Molecular recognition of Sulfobacillus ZapA by a minibinder

The target was the cell division protein ZapA from Sulfobacillus, and the binder was a miniprotein of 69 residues. All structures and outcomes described here came from computation rather than experiment.

Target sequence: MGEQIRTTVTIYGEDYSLVGDLPEDVVKALAYHVDNRIRVLASKNPRVSLNRLAVLTALNIAEEFFELQEQHQELISAMQQQWRSKREVKDATK

Starting binder: MSFADIDSDNPLLVAVILVLFALFGISLGNNGSADDILDDALEVLEDDDGEDAEEFKEFIEAIKRRRRS

Here is the predicted structure of the unmutated complex.
């Protein structure tokens, strides 16, 4: 993976262009999830500004991300062969 | 990955998006550009002294500390 990929996404009505080595479909899926999270918080908190909703969304997602990393590290240490990718496959498979 | 081409009056939202994509890069093991993205987010917020922006700047710094190996 050496090529830089330019991906344009829309989050809460605004366009953003990102350049990196991540696949376009992955970047768009992340933007979609971020957008959904902001919209859920906005519906529950109609008096809260967009800026505050965005910050809260980022904090929540980051906490979830770091919690999962800690769980994956504990699991990997216990199993010695399986990582978070096996965990993600199990969650992604029906 | 660098911040490109956002024409927005909402610098905090820009910084939020940058941080979330930095976390994604870390999750995939692509840590090389994550710190640059986090620094871009801090730069976007450099002149914003609002309460939400101050909270988010400290959050970005905490992410950077956690990324130290």
């Amino acid at each position: 993976m050496g090529e830089q990929i330019r991906t344009t996404v829309t989050i809460y009505g605004e366009d953003y262009s990102l350049v990196g080595d991540l696949p376009e479909d992955v970047v768009k899926a992340l933007a979609y999830h971020v957008d959904n999270r902001i919209r859920v918080l906005a519906s529950k908190n109609p008096r809260v500004s967009l800026n505050r909703l965005a910050v809260l969304t980022a904090l929540n997602i980051a906490e979830e991300f770091f919690e999962l990393q800690e769980q994956h590290q504990e699991l990997i240490s216990a199993m010695q062969q399986q990582w978070r990718s096996k965990r993600e496959v199990k969650d992604a498979t029906k | 990955m660098s911040f490109a081409d956002i024409d927005s009056d909402n610098p905090l939202l820009v910084a939020v998006i940058l941080v979330l994509f930095a976390l994604f890069g870390i999750s995939l093991g692509n840590n090389g550009s994550a710190d640059d993205i986090l620094d871009d987010a801090l730069e976007v917020l450099e002149d914003d002294d609002g309460e939400d922006a101050e909270e988010f700047k400290e959050f970005i710094e905490a992410i950077k500390r956690r990324r130290r190996s």

The site joined the edge of a target sheet, around Tyr16 to Val19, to a largely nonpolar helical surface that included Leu30, Val55, Ala58, Ile61 and Phe65. The starting binder laid a short strand beside the sheet and set its first and third helices against the nonpolar surface. Each variant was made from the running best and compared with it.

1. For the binder in complex with the target, L23I with L28F was predicted to be affinity-neutral. In the first helix, Ile23 kept the leucine's contacts with target Ala62 and Phe65 but lost Phe66. Leu28 had grazed target Leu22, and Phe28 found no lasting partner. The starting design remained the running best.

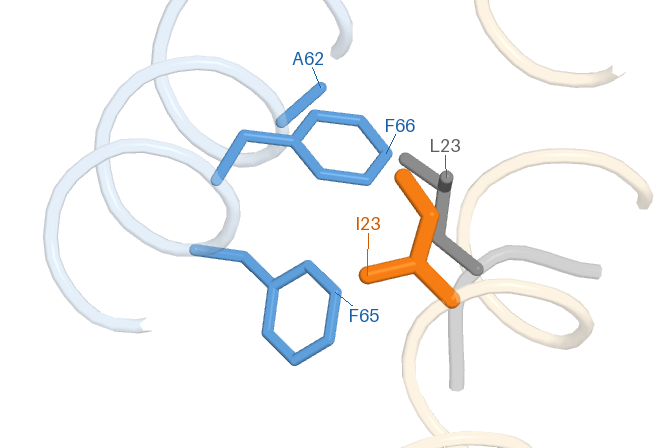
L23I beside target Ala62, Phe65 and Phe66, with the old side chain gray, the new one orange and target residues blue. Throughout, dashed lines are the polar contacts of just the one model drawn; some don't hold up in repeat predictions, and the text doesn't count them.

2. The binding outlook for F24Y with S27L was likely neutral. Tyr24 still lay against target Leu30, reached Ile61 and formed a hydrogen bond to His33, while Leu27 met target Phe65 as the serine had. The added contacts brought no evident benefit, and neither replacement was kept.

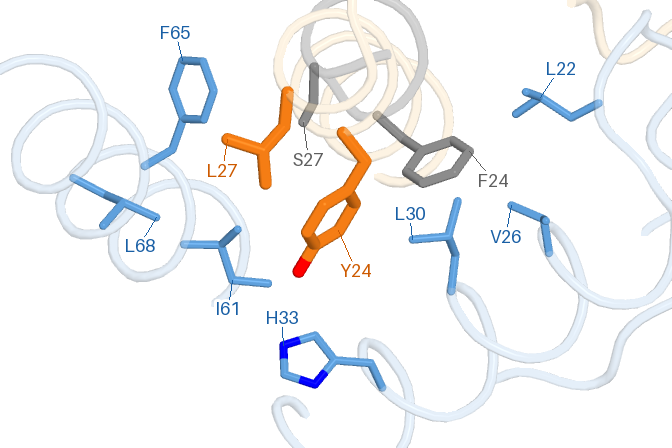
F24Y and S27L near target Leu30, His33, Ile61 and Phe65.

3. With S8G, L12Y and I17L, the binder likely ranked above the running best. Gly8, in a loop, made only glancing contacts. In the first helix, Tyr12 covered target Asn51 and Val55 as the leucine had, and Leu17 added target Ala31 to Ile11 and Tyr16. The pose shifted, and binder Ser2 and Ala4 gained backbone hydrogen bonds with target Asp21 and Val19, which may have outweighed some lost packing. All three replacements were carried forward.

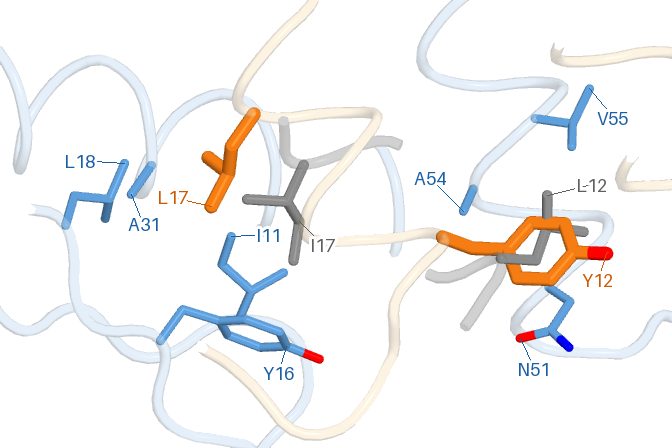
I17L and L12Y among target Ile11, Tyr16, Ala31, Asn51 and Val55.

4. For D7S with S33F, the predicted verdict was an equivalent binder. Ser7, in the strand, preserved the hydrogen bond with target Ser17, a link between backbones that needed no aspartate side chain. Position 33, in the second helix, had no stable contact as either residue. The running best was unchanged.

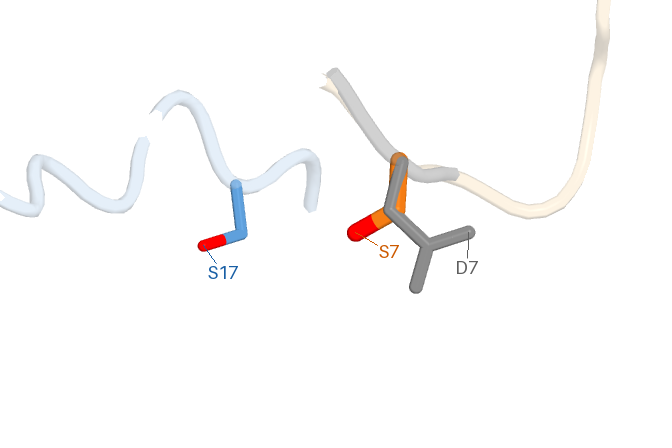
D7S beside target Ser17.

5. Far weaker binding was computed for N10R with S27F. Asn10, in the loop before the first helix, had hydrogen-bonded to target Asn51, and Ser27 had only brushed target Phe65. The variant could not be placed reliably and was discarded. A long, charged arginine may have been a poor substitute for the short amide, although the bulk of Phe27 could also have interfered.

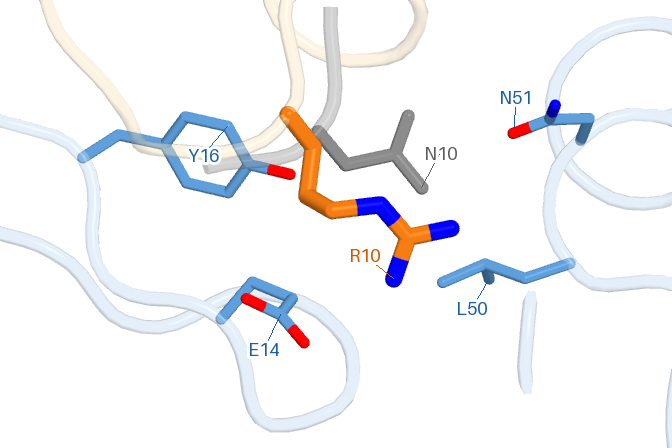
N10R near target Glu14, Tyr16, Leu50 and Asn51.

6. A4I, D5K and D7S were predicted to leave binding about as it was. Lys5 and Ser7 maintained the strand's pairing with target Val19 and Ser17, so the altered charges appeared to be tolerated. Ile4 lost the alanine's backbone bond to target Val19, and binder Ser2 lost its bonds to target Asp21. The set was not adopted.

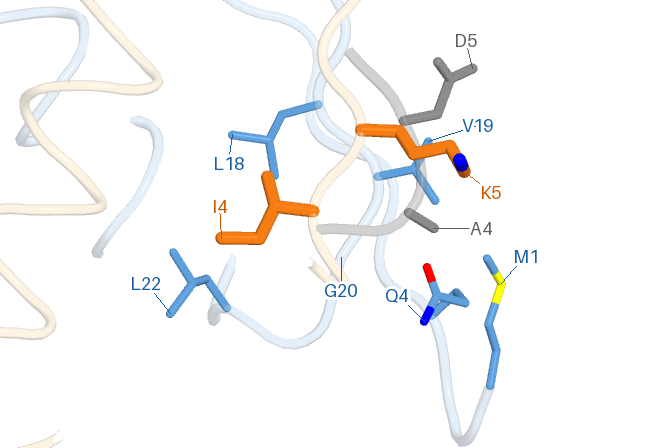
D5K and A4I beside target Leu18, Val19, Gly20 and Leu22.

7. F3G with Y12D was predicted to be a strongly affinity-reducing change. Phe3, near the amino terminus, had made only marginal contacts, whereas Tyr12 had rested on target Asn51 and Val55. No dependable pose emerged, and the pair was dropped. Placing a carboxylate against valine offered a plausible cause, since burying a charge is costly, but Gly3 may have contributed.

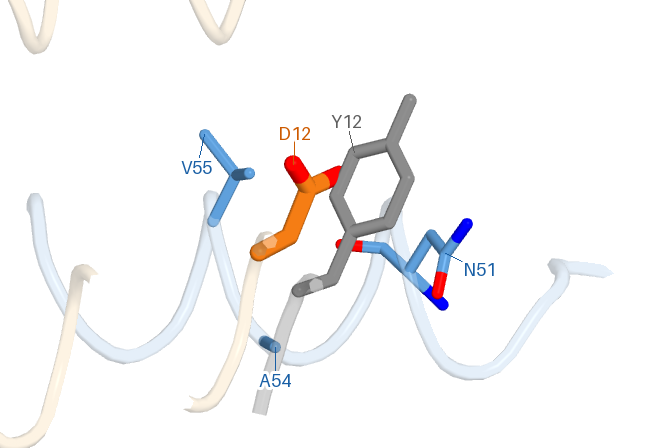
Y12D near target Asn51, Ala54 and Val55.

8. The predicted outlook for Y12Q with F21Q was strongly negative. The variant gave up two aromatic rings in the first helix, Tyr12 on target Asn51 and Val55 and Phe21 on target Leu18, Leu22 and Leu30, and its position on the target became uncertain. Polar glutamines were presumably poor cover for these mostly nonpolar patches. Neither was kept.

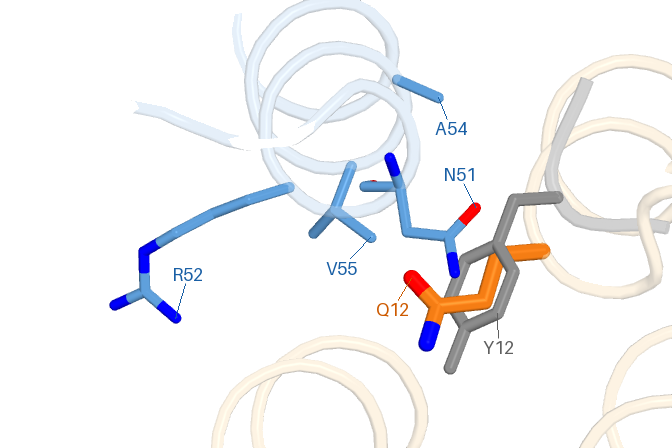
Y12Q near target Asn51, Arg52, Ala54 and Val55.

9. With F3S and F24Y, the binder likely ranked above the running best. Ser3 stayed at the fringe, while Tyr24 added target Leu30 to the phenylalanine's contacts with Leu22 and Val26. Binder Leu20 gained target Ile61, though Ser2 lost its bonds to target Asp21. F24Y had been part of a neutral pair in variant 2, so its value may have depended on the shifted pose or its companion. Both replacements were retained.

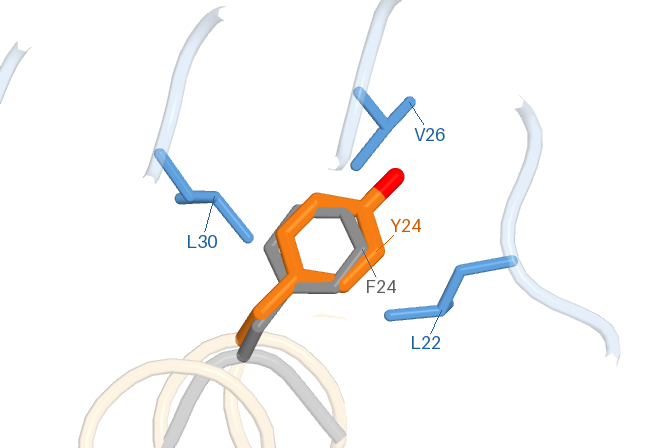
F24Y against target Leu22, Val26 and Leu30.

10. For F21I with S33F, the computed verdict was an improved binder. Ile21 kept only target Leu22 of the ring's three partners, but Phe33 now lay against Leu22 as well. Binder Val16, Leu17 and Leu20 gained target Ala58, Leu30 and His33, respectively. The smaller residue at 21 may have let the helix settle and made room for Phe33, which had found no partner in variant 4. This became the running best.

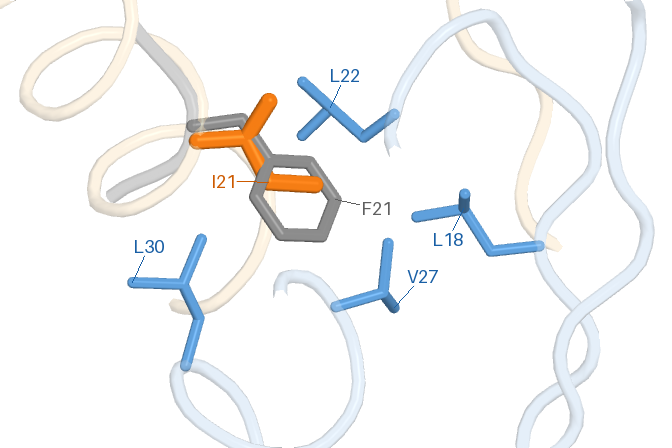
F21I near target Leu18, Leu22, Val27 and Leu30.

11. Weaker binding was computed for D7E with D9W. Trp9 removed a negative charge that had sat near target Glu14, but scarcely touched the target itself. The strand lost its backbone bonds both at position 7, to target Ser17, and at Asp5, to target Val19. That unpairing probably outweighed any relief of repulsion, and the variant was set aside.

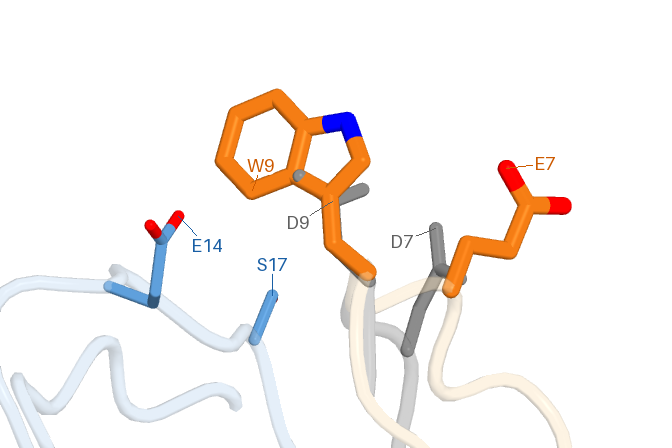
D7E and D9W near target Glu14 and Ser17.

12. D5M, N10V and L13F were predicted to weaken binding greatly. Asp5 had paired with target Val19, Asn10 had bonded to target Asn51, and Leu13 had fitted against target Ile11 and Tyr16. Valine could not supply the amide's hydrogen bond, and phenylalanine may have crowded its site, but without a reliable pose the causes could not be separated. The running best stood.

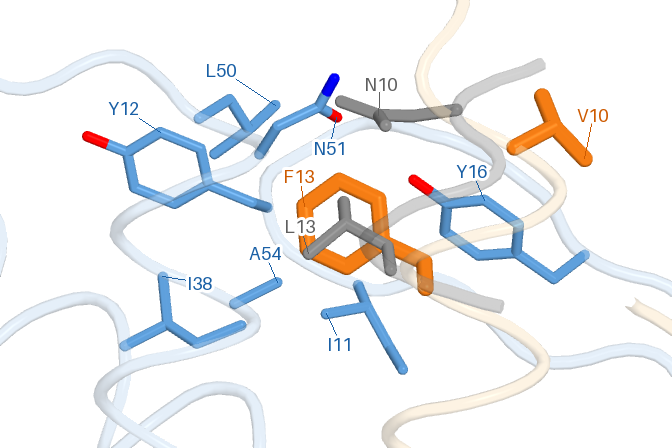
L13F and N10V near target Ile11, Tyr16, Leu50 and Asn51.

13. The combination of D7E, N10W, I21L and Y24W was predicted to be strongly affinity-reducing. Asp7 had paired with target Ser17, Asn10 had bonded to target Asn51, and Ile21 and Tyr24 had shared target Leu22. No convincing complex was obtained, and the set was dropped. As in variants 5 and 12, loss of Asn10 was a suspect, alongside the bulk of two tryptophans.

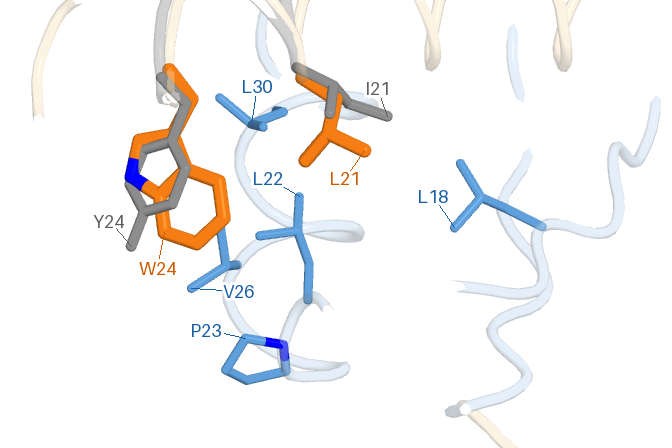
Y24W and I21L laid onto the earlier design's pose, near target Leu22, Val26 and Leu30.

14. The predicted outlook for I6M with F56W was strongly negative. Met6 kept the isoleucine's contacts with target Tyr16 and Leu18, and Trp56, in the third helix, added target Ala54 to Val55 and Ala58. Yet the strand lost its backbone bonds to target Ser17 and Val19. Methionine favors strands less than isoleucine does, and the larger ring may have displaced the binder, so either could have undone the pairing. Neither was adopted.

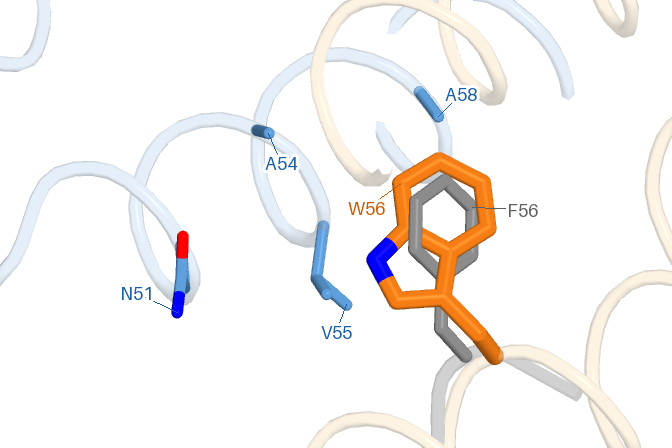
F56W against target Asn51, Ala54, Val55 and Ala58.

15. With A4I and L20V, the binder likely ranked above the running best. Where alanine had merely skimmed the surface, Ile4 packed against target Leu18, Gly20 and Leu22. Val20 gave up target His33 but kept Leu30, Val34 and Ile61, and binder Asn10 gained a backbone hydrogen bond to target Tyr16. A closer fit along the sheet may have offset contacts lost by binder Val16 and Leu17. Both replacements were carried forward.

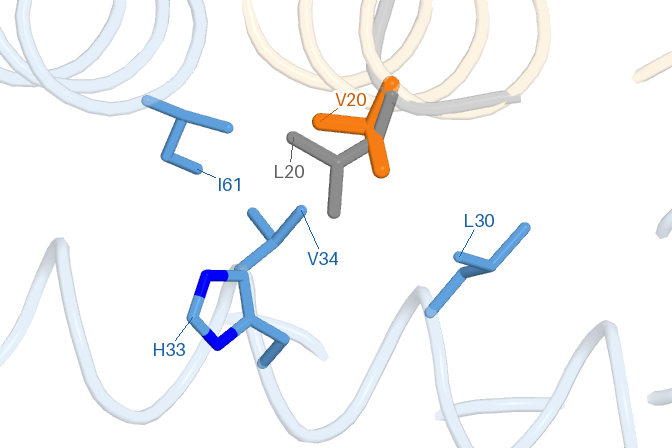
L20V among target Leu30, His33, Val34 and Ile61.

16. For G8I with Y12T, the computed verdict was a severely impaired binder. Gly8 had lain lightly beside target Asp15 and Tyr16, and Tyr12 had covered target Asn51, Ala54 and Val55. The variant had no trustworthy pose and was discarded. Like aspartate and glutamine, threonine was probably too small or polar for position 12, although isoleucine may also have strained the loop.

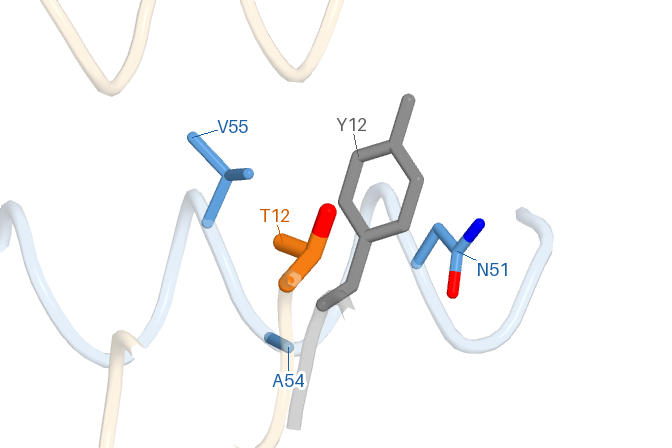
Y12T near target Asn51, Ala54 and Val55.

17. Essentially unaltered binding was computed for I21A with F59L. Ala21 hardly reached target Leu22, but binder Phe33 regained contact with it. In the third helix, Leu59 kept target Ala58 and Leu59 and ceded Ala62, which binder Ile63 took up. Neighbors thus seemed to compensate for both smaller side chains. The running best was unchanged.

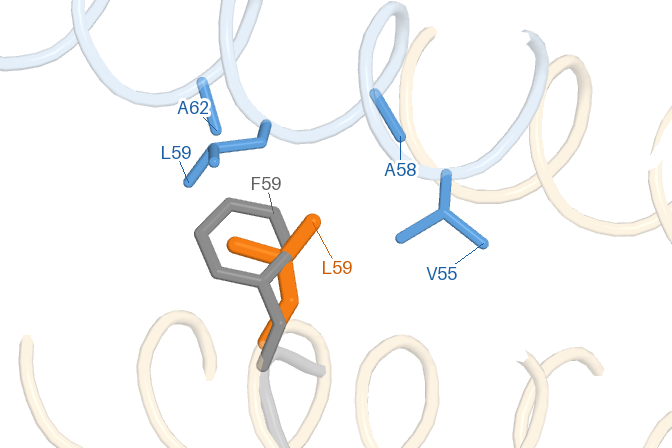
F59L near target Val55, Ala58, Leu59 and Ala62.

18. D5K, D7S, D9P and F59L were predicted to strengthen binding. Lys5 and Ser7 preserved the strand pairing, and binder Leu59 again left target Ala62 to Ile63. Pro9 replaced the aspartate near target Glu14 and packed against Glu14 and Tyr16, removing a likely repulsion and perhaps stiffening the loop. The other three replacements had appeared in neutral variants, which pointed to D9P without isolating it. All four were kept.

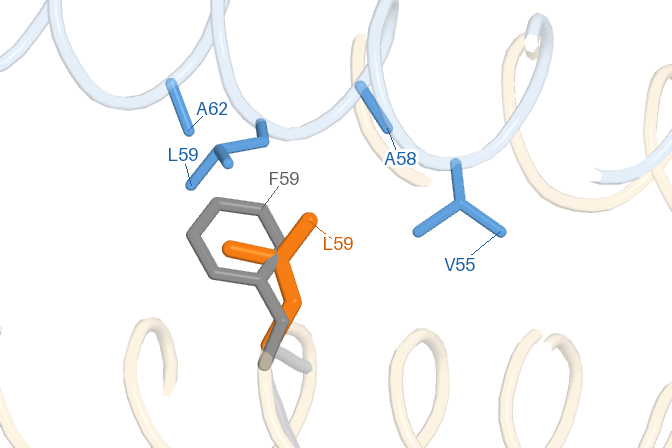
F59L beside target Ala58, Leu59 and Ala62.

Variant 18 was the best design overall. It was predicted to bind far better than the starting design, with a confidently modelled interface.

Final binder: MSSIKISGPNPYLVAVLLVVIALYGISLGNNGFADDILDDALEVLEDDDGEDAEEFKELIEAIKRRRRS

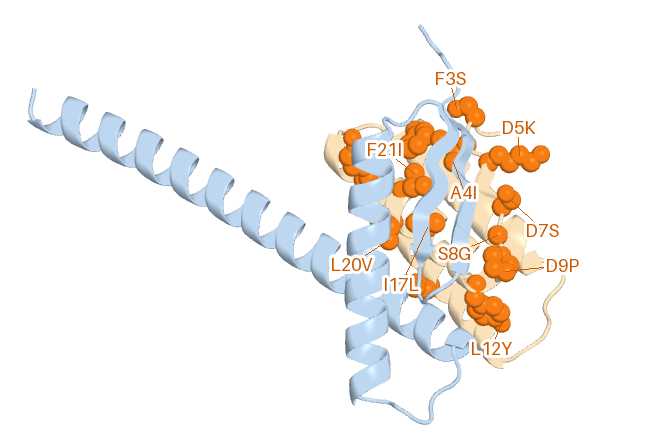
The whole final complex, with the target pale blue, the binder pale orange and side chains that differ from the start as orange spheres.

The predictions favored a binder that paired its strand with the target's sheet through backbone bonds from positions 5 and 7 to Val19 and Ser17. Lysine and serine served there, with isoleucines at 4 and 6 against target Leu18. In the following loop, they favored glycine at 8, proline rather than an acid at 9 near target Glu14, and Asn10 bonded to target Asn51.

In the first helix, the favored pattern was a large, mostly nonpolar residue such as tyrosine at 12, over target Val55, and aliphatic side chains at 13, 16, 17, 20, 21 and 23. These spanned the target from Ile11 and Leu22 to Phe66, with Tyr24 on target Leu22, Val26 and Leu30. In the third helix, Phe56, Leu59 and Ile63 covered the target from Val55 to Phe66, and Asp52 formed a salt bridge with target Arg52.

The predictions disfavored variants that unpaired the strand, replaced Asn10 or put a smaller polar residue at 12, although each of these changes came with other replacements. Added bulk was no dependable route to tighter predicted binding, and every variant that introduced tryptophan fared worse.